Engineer: A loop phenylalanine sits amid the binding site on this YncE family protein from Bacillus cereus, and the binder is an antibody Fv.
The target sequence is: PFGIALSPNGLTAYVTNFGDNTVSIVNLTTQIITGTIPTFNFPVDIAISPDGLTAYVTNVGDNTVSIVNLTTQAITGTIPAFNFPAYLTLSPNGLTAYVTNHTGNTVSIVSLTTQAITGTISGFN
The starting design is: VH: EVKLLESGPGLVQPSQTLSLTCTVSGFSLTDYRVSWVRQPPGKGLEWIAAINQQGNKYYNSALKSRLSINRDTSKSQVFLKMNSLQTEDTAIYFCTRAPNRKSPAYWGPGTMVTVSS VL: DIQMTQSPPSLSASLGDKVTITCQASQDIFEILAWYQQKPGKAPRQLIRYISELDLGTPSRFSGSGSGRDFSFSISNVASEDIASYYCLQFILPSTFGAGTKLEIK

Folding the sequences together gives this model.
């Protein structure tokens, strides 16, 4: 496992399983894995929208970010064209994501409304 | 049981377009990536293209301007086109399914393509 | 594309020797690395995935190790059936094979 994120209510955790290409769903009260979301591509990091309804998962295996509907527990879309996207975080309002590109030492700025990269921040080491 | 099978024209002339089909069974194209790999006679393996579970397409950068990969998930088929063939494109062309922790890689037997006048 | 530098291009070994093949990636590829064996006239066969996990049917004399950018593949007690070419593969998309290593038995 590489990444973990909590639902806003603190009752559920989502854990990326890098080698299995899955995300585990964990009930934090019982401390039991209750489900699995499949078909990622070497997922590393995960962040959950402020409303708890959407997750975003970085895939280093195909340079995408997956969009996950947490009610249906299914991938509903992908955002392509990252460069070894290791880590991400969301703006407080949930409308923008920031994704680190390990290759090239940049940060992609992503509009979550349009589901597209809108800018790049350079100059990191 | 997982199977992949390539089909293609065998002999083609320079400057023509190569069209290859990989027919798969035993798994869904929406669950696994499928790649094309070629091997010229007496030479090493060269990865050339793939289509992932969501239908995103990836190409070897040296060949990208000449390649197109597509799929028909309802027919369990993956297609490769390569334009502007030259004799250096003579090779065995394989399709292959990538592994995960619980499942190994699978390979088709390959199809020979000869580019010659 | 990620470059994979495989070394050496050929090896000559006696039966029972230990041989080692290396691959170096041009960037960190985590554990997204496999090793393949190809006997003449045959399709490649995956022996090892995720750096060190032996596929079913791979003899225990084969091993893999490494991390980050630097990876090794070893055969202990080389046997005559090990005559083949060996390739590393990084399988981030777009993927890249190493150039290969031809193993011969003296």
């Amino acid at each position: 496992p590489f990444g973990i994120a909590l639902s806003p209510n603190g009752l559920t955790a989502y854990v990326t399983n890098f080698g299995d290409n899955t995300v585990s769903i964990v009930n934090l009260t019982t401390q039991i894995i209750t489900g699995t979301i499949p078909t990622f591509n070497f997922p590393v990091d995960i962040a959950i929208s402020p409303d708890g309804l959407t997750a975003y998962v970085t895939n280093v295996g195909d340079n995408t970010v997956s969009i996950v509907n947490l009610t249906t527990q299914a991938i509903t879309g992908t955002i392509p064209a990252f460069n070894f996207p290791a880590y991400l975080t969301l703006s407080p309002n949930g409308l923008t994501a920031y994704v680190t590109n390990h290759t090239g030492n940049t940060v992609s700025i992503v509009s979550l409304t349009t589901q597209a990269i809108t800018g790049t921040i350079s100059g990191f080491n | 049981e997982v199977k992949l099978l390539e089909s293609g024209p065998g002999l083609v002339q320079p400057s023509q377009t190569l069209s290859l089909t990989c027919t798969v069974s035993g798994f869904s194209l929406t669950d696994y990536r499928v790649s094309w790999v070629r091997q010229p006679p007496g030479k090493g393996l060269e990865w050339i293209a793939a289509i992932n579970q969501q239908g995103n397409k990836y190409y070897n950068s040296a060949l990208k301007s000449r390649l197109s990969i597509n799929r028909d998930t309802s027919k369990s088929q993956v297609f490769l086109k390569m334009n502007s063939l030259q004799t250096e494109d003579t090779a065995i062309y394989f399709c292959t399914r990538a592994p995960n922790r619980k499942s190994p890689a699978y390979w088709g037997p390959g199809t020979m393509v000869t580019v010659s006048s | 594309d990620i470059q994979m530098t495989q070394s050496p291009p050929s090896l000559s070994a006696s039966l029972g020797d230990k041989v080692t093949i290396t691959c170096q990636a041009s960037q960190d590829i985590f554990e997204i690395l496999a090793w393949y064996q190809q006997k003449p006239g045959k399709a490649p066969r995956q022996l090892i995935r995720y750096i060190s996990e032996l596929d079913l049917g791979t003899p225990s004399r084969f091993s893999g190790s490494g991390s980050g950018r630097d990876f090794s593949f070893s055969i202990s007690n080389v046997a005559s059936e090990d005559i083949a070419s060996y390739y590393c593969l990084q399988f981030i998309l777009p993927s890249t094979f190493g150039a290969g290593t031809k193993l011969e038995i003296k």

Analyst: That is target Phe42, numbering each chain sequentially. The light chain covers it and nearby hydrophobic residues, while the heavy chain meets mostly polar ones. All structures here, and all verdicts on binding, are computed rather than measured. Each mutant is compared with the template, the best design so far.

Engineer: Would heavy asparagine 56 to serine be expected to raise or lower binding?

Analyst: Neither; binding is predicted to stay about the same. The asparagine only grazes target Thr64 and Thr78, and serine makes no lasting contact, so there seems little to lose. The template stays.

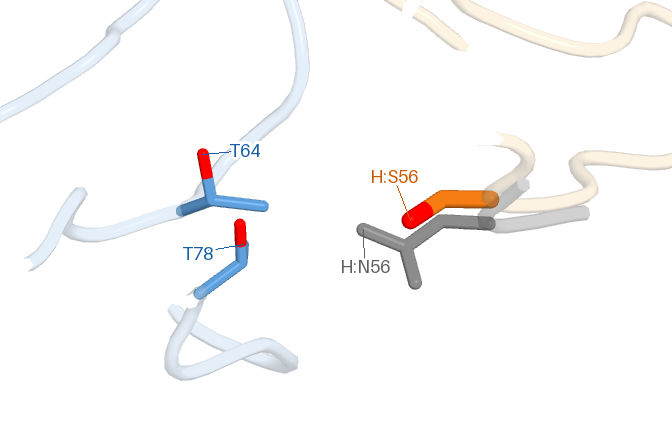
Heavy asparagine 56 to serine near target Thr64 and Thr78, with the old side chain gray, the new one orange and target residues blue. Here and below, any dashes link polar atoms that lie close in one sampled model; only those that persist from model to model count as bonds in the text.

Engineer: Heavy glutamine 54 to glycine with heavy tyrosine 58 to asparagine: gain, loss, or wash?

Analyst: A large predicted loss. Heavy Gln54 rests on target Thr78, while heavy Tyr58 lies against target Asp62 and hydrogen-bonds to its backbone. Smaller residues may remove that support, but the mutant cannot be placed reliably, and neither edit can be blamed alone.

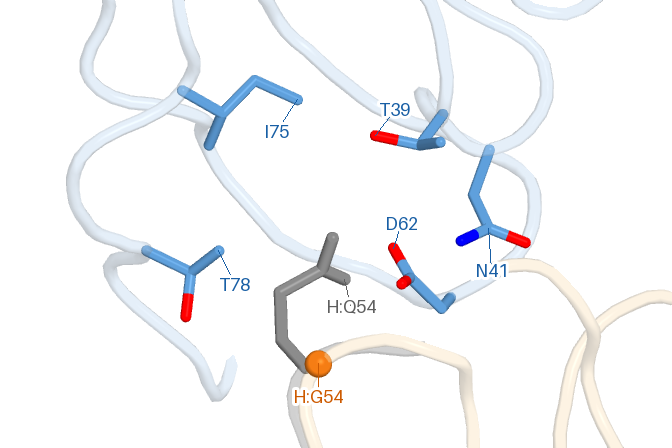
Heavy glutamine 54 to glycine, overlaid on the template's pose, with target Thr39, Asn41, Asp62, Ile75 and Thr78.

Engineer: Should I expect light isoleucine 32 to phenylalanine to boost binding?

Analyst: No, expect a steep decline. The isoleucine nestles against target Phe18 and Phe42, and the mutant has no dependable pose. A rigid ring is probably too bulky for that space.

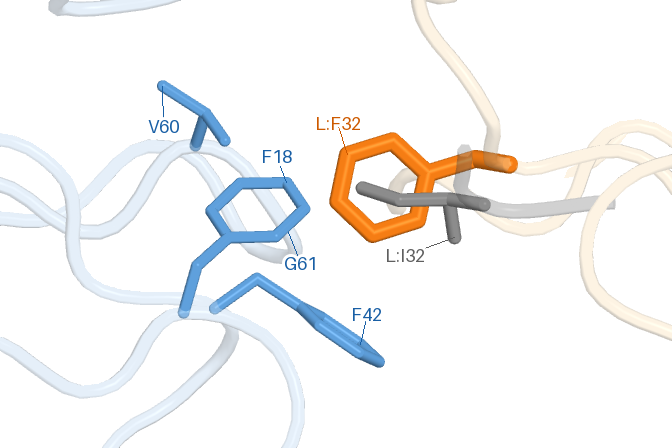
Light isoleucine 32 to phenylalanine, with target Phe18, Phe42, Val60 and Gly61.

Engineer: Say we put in light tyrosine 50 to glutamate and light phenylalanine 91 to alanine. Gain, loss, or no real change?

Analyst: No real change is predicted. Light Glu50 still touches target Phe42 but lacks the tyrosine's hydrogen bond to the target Gly19 backbone. Light Ala91 no longer reaches Phe42, and heavy Arg33 and Arg101 each lose a hydrogen bond. Neither replaced ring appears essential.

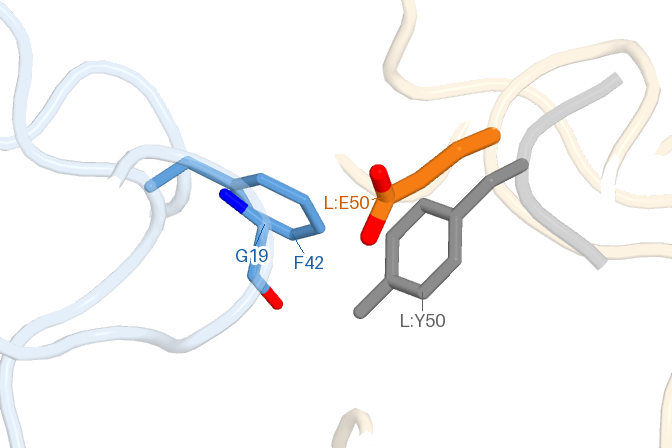
Light tyrosine 50 to glutamate, with target Gly19 and Phe42.

Engineer: What does light phenylalanine 91 to tyrosine do to the interaction?

Analyst: Nothing notable; the modelled interaction holds. Either ring leans on target Phe42, and the added hydroxyl finds no partner on the target.

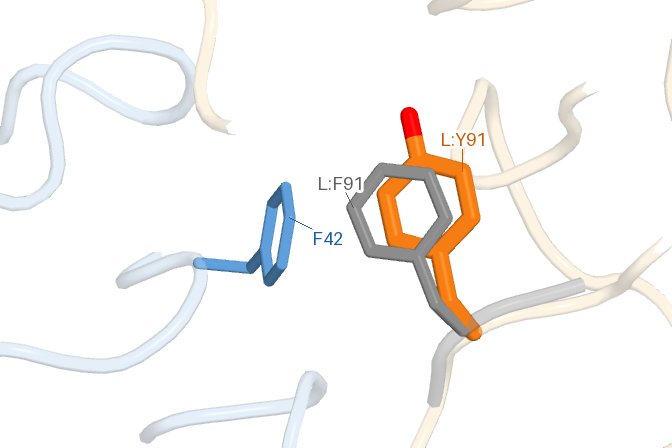
Light phenylalanine 91 to tyrosine, beside target Phe42.

Engineer: True or false: light isoleucine 32 to leucine, tyrosine 50 to alanine and isoleucine 92 to phenylalanine would together outperform the template.

Analyst: False, the mutant is predicted to underperform badly. The original residues cover target Phe18, Phe42, Gly61 and Phe84, and no trustworthy pose emerges without them. The replacements are all hydrophobic, which suggests that shape matters, though no single edit is isolated.

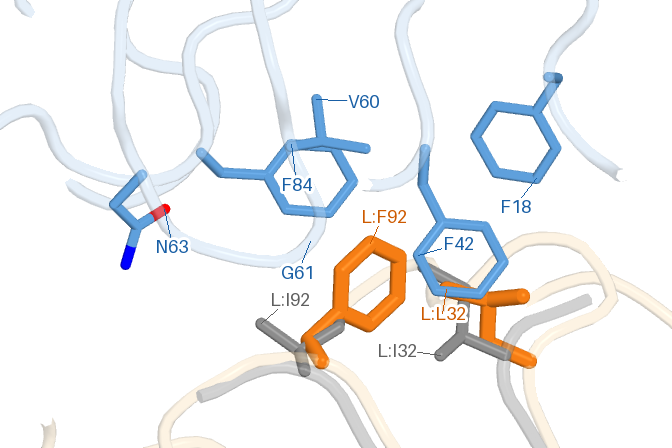
Light isoleucine 92 to phenylalanine and isoleucine 32 to leucine, with target Phe18, Phe42, Gly61 and Phe84.

Engineer: Would light phenylalanine 91 to methionine raise or lower binding?

Analyst: Neither, by the prediction. Methionine gives up target Phe42 and only brushes target Gly61, again suggesting that this position tolerates varied side chains.

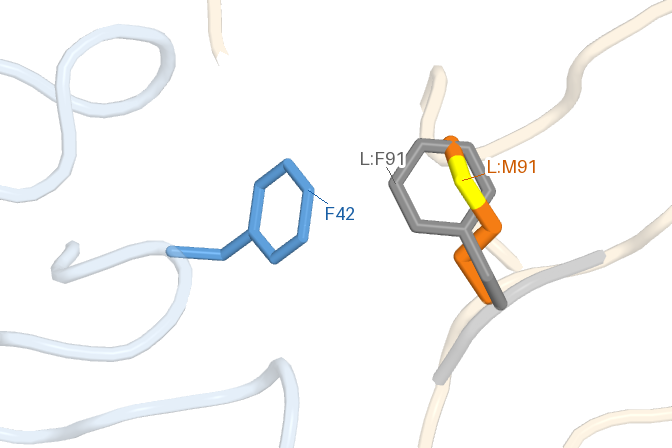
Light phenylalanine 91 to methionine, beside target Phe42.

Engineer: Quick check on light aspartate 28 to serine: gain, loss, or wash?

Analyst: A predicted wash. Both residues just skim target Phe84 and His102, so the negative charge seems to contribute little.

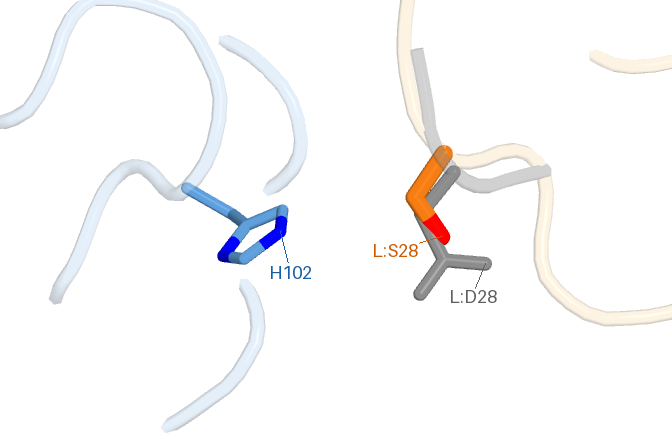
Light aspartate 28 to serine, near target His102.

Engineer: Should I expect a boost from heavy tyrosine 58 to lysine?

Analyst: No, expect a decline. Lysine keeps the hydrogen bond to the target Asp62 backbone but loses the packing against that residue. New heavy-chain contacts with target Thr39, Ile75 and Thr78 do not compensate, so the flat ring probably matters. The starting design remains the template.

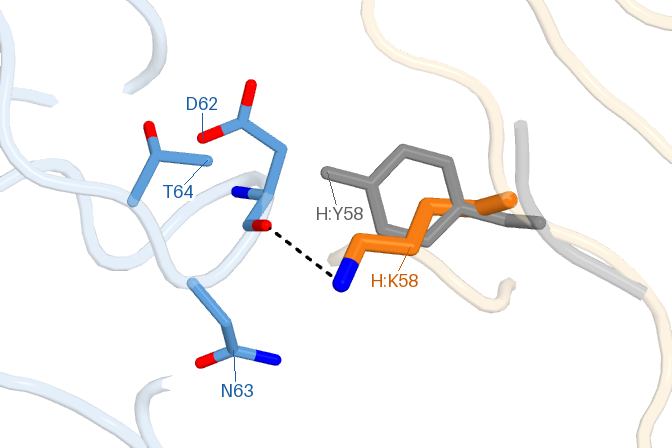
Heavy tyrosine 58 to lysine, with target Asp62, Asn63 and Thr64.

Engineer: Say we introduce light phenylalanine 30 to methionine. Gain, loss, or no real change?

Analyst: A predicted gain, and this mutant becomes the template. The phenylalanine sits among target Phe2, Phe18, Val44, Val60 and Phe84. Methionine reaches all but Val60, and heavy Gln53 picks up target Thr39. A flexible hydrophobic chain may settle among those rings more comfortably than another ring does.

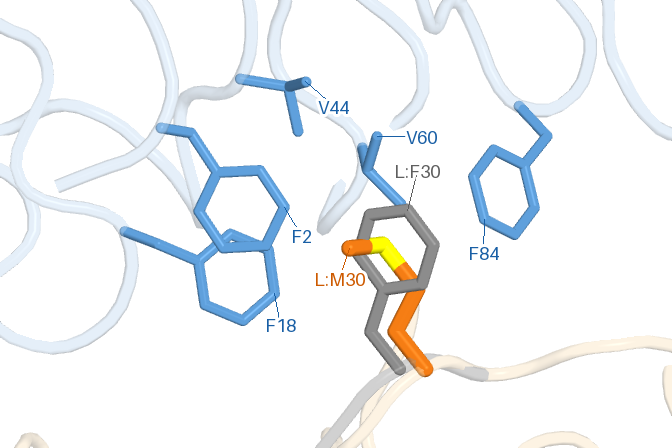
Light phenylalanine 30 to methionine, among target Phe2, Phe18, Val44, Val60 and Phe84.

Engineer: What do heavy aspartate 31 to serine, heavy asparagine 56 to valine and light glutamate 53 to aspartate do together?

Analyst: They tighten the predicted interaction, and all carry forward. In the template, heavy Asn56 hydrogen-bonds to target Thr78, whereas valine lightly touches Thr78 and Pro80. Heavy position 31 grazes target Thr39 either way, and light position 53 has no stable contact. The light Leu93 backbone gains a hydrogen bond to target Asn63, while heavy Gln54 loses one to Thr39. These contacts do not clearly explain the gain.

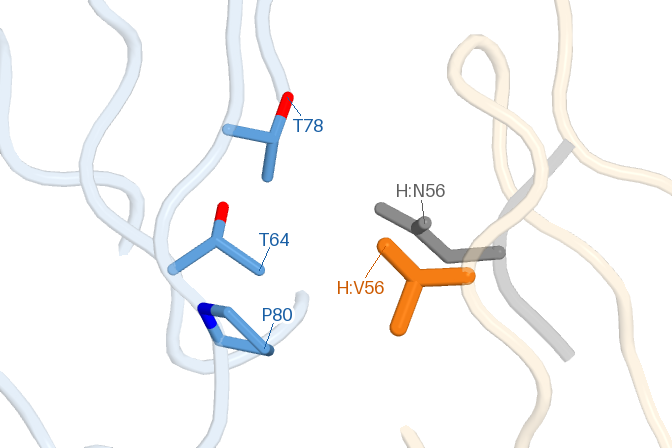
Heavy asparagine 56 to valine, with target Thr64, Thr78 and Pro80.

Engineer: True or false: heavy proline 99 to phenylalanine with light isoleucine 92 to glycine would outperform the template.

Analyst: False, it is predicted to fall far short. Glycine removes the side chain resting on target Gly61, and light Ile32 shifts from target Phe42 to Val60. Heavy position 99 has no steady contact in either form, but losing proline could reshape its loop, so either edit may be responsible.

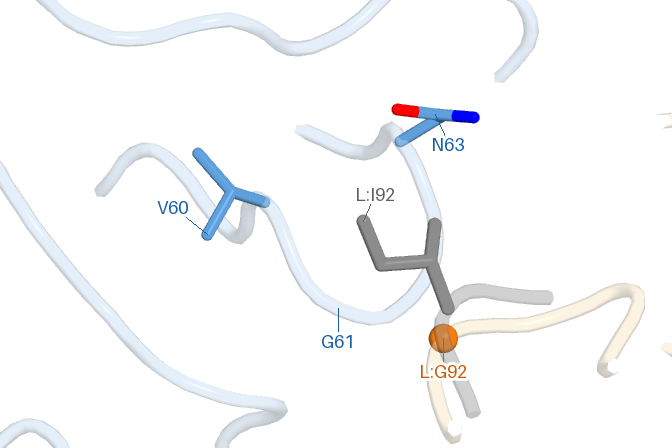
Light isoleucine 92 to glycine, with target Val60, Gly61 and Asn63.

Engineer: Would heavy arginine 33 to asparagine with light tyrosine 50 to isoleucine raise or lower binding?

Analyst: Raise it, by the prediction, and both edits join the template. Heavy Asn33 gives up the arginine's hydrogen bonds to target Asn41 and Gly61. Light Ile50 stays against target Phe42 without the tyrosine's bond to target Gly19, and light Asp28 settles onto target Phe84. In this design heavy Arg101 and Lys102 form salt bridges with target Asp20. The lost bonds seem dispensable, but the source of the gain is unclear.

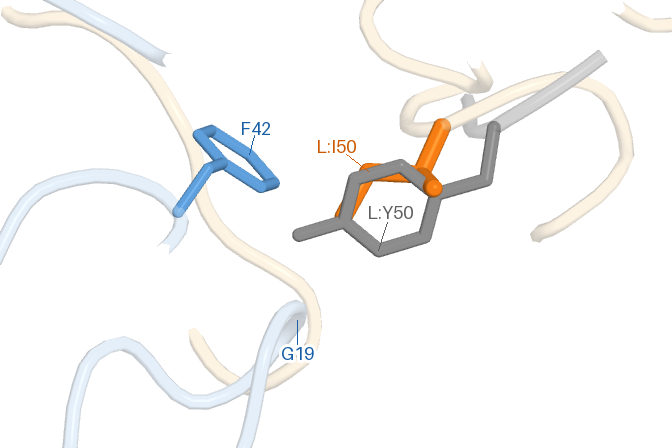
Light tyrosine 50 to isoleucine, with target Gly19 and Phe42.

Engineer: Light methionine 30 to phenylalanine, phenylalanine 91 to tyrosine and isoleucine 92 to arginine: gain, loss, or wash?

Analyst: A predicted loss. Light Met30 reaches target Val44 and Val60 in this template, and phenylalanine misses both. Light Tyr91 keeps target Phe42. Light Arg92 engages more than the isoleucine does, adding hydrogen bonds to target Asn63 and the Val60 backbone, though light Leu93 loses its bond to Asn63. Giving up methionine is a plausible cause, given its earlier solo result.

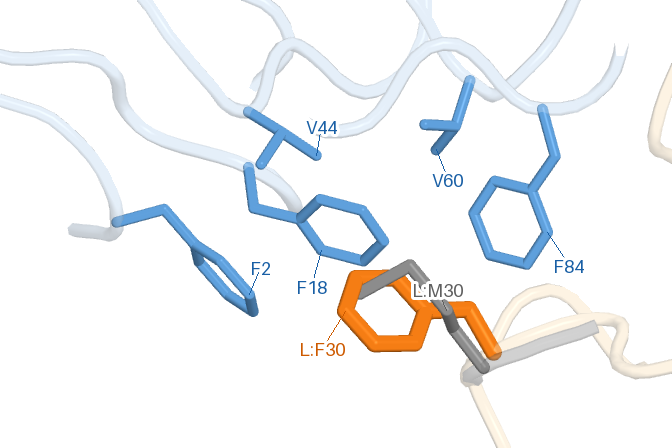
Light methionine 30 to phenylalanine, among target Phe2, Phe18, Val44, Val60 and Phe84.

Engineer: Should I expect heavy arginine 101 to tyrosine with light isoleucine 29 to phenylalanine to boost binding?

Analyst: No, expect a large decline. Tyrosine keeps the backbone hydrogen bond with target Gly19 but cannot form the salt bridge to target Asp20. Light position 29 still hardly meets target Phe84, while nearby light Gln27 loses target Thr103. Lost charge pairing and a disturbed light-chain loop could both contribute.

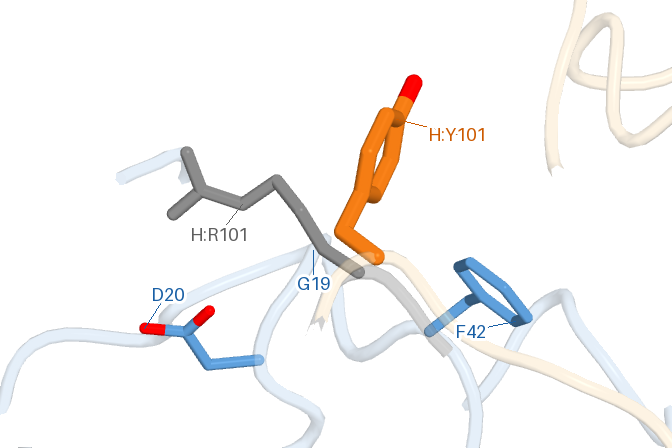
Heavy arginine 101 to tyrosine, with target Gly19, Asp20 and Phe42.

Engineer: Say we combine heavy threonine 30 to leucine, valine 56 to methionine and tyrosine 58 to lysine. Gain, loss, or no real change?

Analyst: A large computed loss. Heavy position 30 remains marginal at target Thr39, and heavy Met56 keeps target Pro80 while adding Thr64. Heavy Lys58, however, loses both the packing and the hydrogen bond at target Asp62. That fits lysine's earlier decline, although the other edits may share the blame.

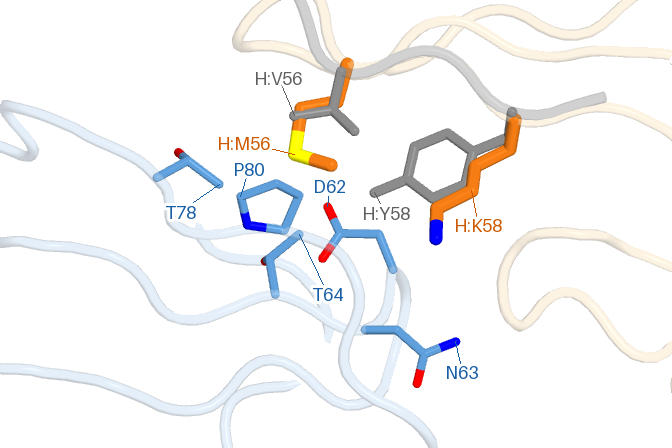
Heavy valine 56 to methionine and tyrosine 58 to lysine, with target Asp62, Asn63, Thr64, Thr78 and Pro80.

Engineer: What do heavy arginine 101 to histidine, heavy lysine 102 to methionine and light leucine 93 to phenylalanine do to the interaction?

Analyst: They are predicted to loosen it greatly. Both heavy-chain salt bridges to target Asp20 vanish, although heavy His101 still holds target Gly19 and heavy Met102 still touches Asp20. Light Phe93 preserves the leucine's contacts with target Gly61, Asp62 and Asn63. The lost positive charge is the likeliest explanation, though it is not isolated.

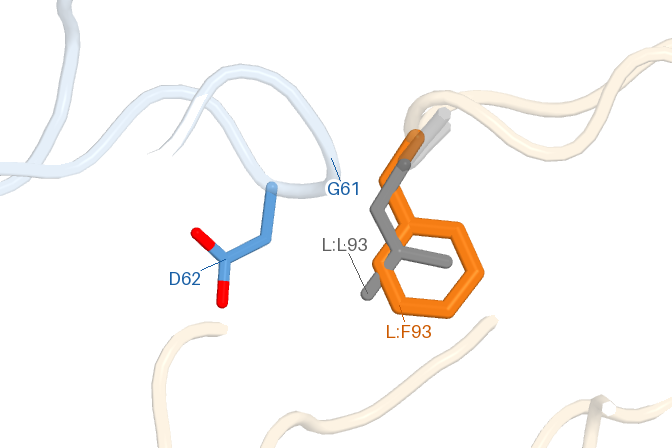
Light leucine 93 to phenylalanine, with target Gly61 and Asp62.

Engineer: Which design comes out best overall?

Analyst: The one carrying heavy Ser31, Asn33 and Val56 with light Met30, Ile50 and Asp53. It is predicted to bind far better than the start, with a confidently modelled interface.
Its sequence is: VH: EVKLLESGPGLVQPSQTLSLTCTVSGFSLTSYNVSWVRQPPGKGLEWIAAINQQGVKYYNSALKSRLSINRDTSKSQVFLKMNSLQTEDTAIYFCTRAPNRKSPAYWGPGTMVTVSS VL: DIQMTQSPPSLSASLGDKVTITCQASQDIMEILAWYQQKPGKAPRQLIRIISDLDLGTPSRFSGSGSGRDFSFSISNVASEDIASYYCLQFILPSTFGAGTKLEIK

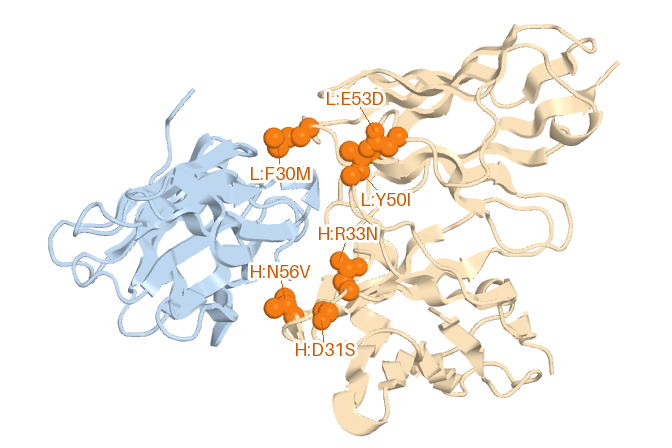
The whole final complex, with the target pale blue, the binder pale orange and side chains that differ from the start as orange spheres.

Engineer: So what does this target want from a binder?

Analyst: The predictions favor nonaromatic hydrophobic side chains against its phenylalanines. The clearest cases are flexible light Met30 among target Phe2, Phe18 and Phe84, and compact light Ile32 against target Phe18 and Phe42. Light Ile50 also suits Phe42, while light position 91 is permissive.

Around that patch, they favor the heavy Tyr58 ring on target Asp62 and positive charges at heavy 101 and 102 beside target Asp20, with the light Leu93 backbone bonding to target Gly61 and Asn63. They argue against phenylalanine at light 30 or 32 and lysine at heavy 58. Removing those positive charges or replacing light Ile92 also looks risky, though that evidence comes only from combined edits.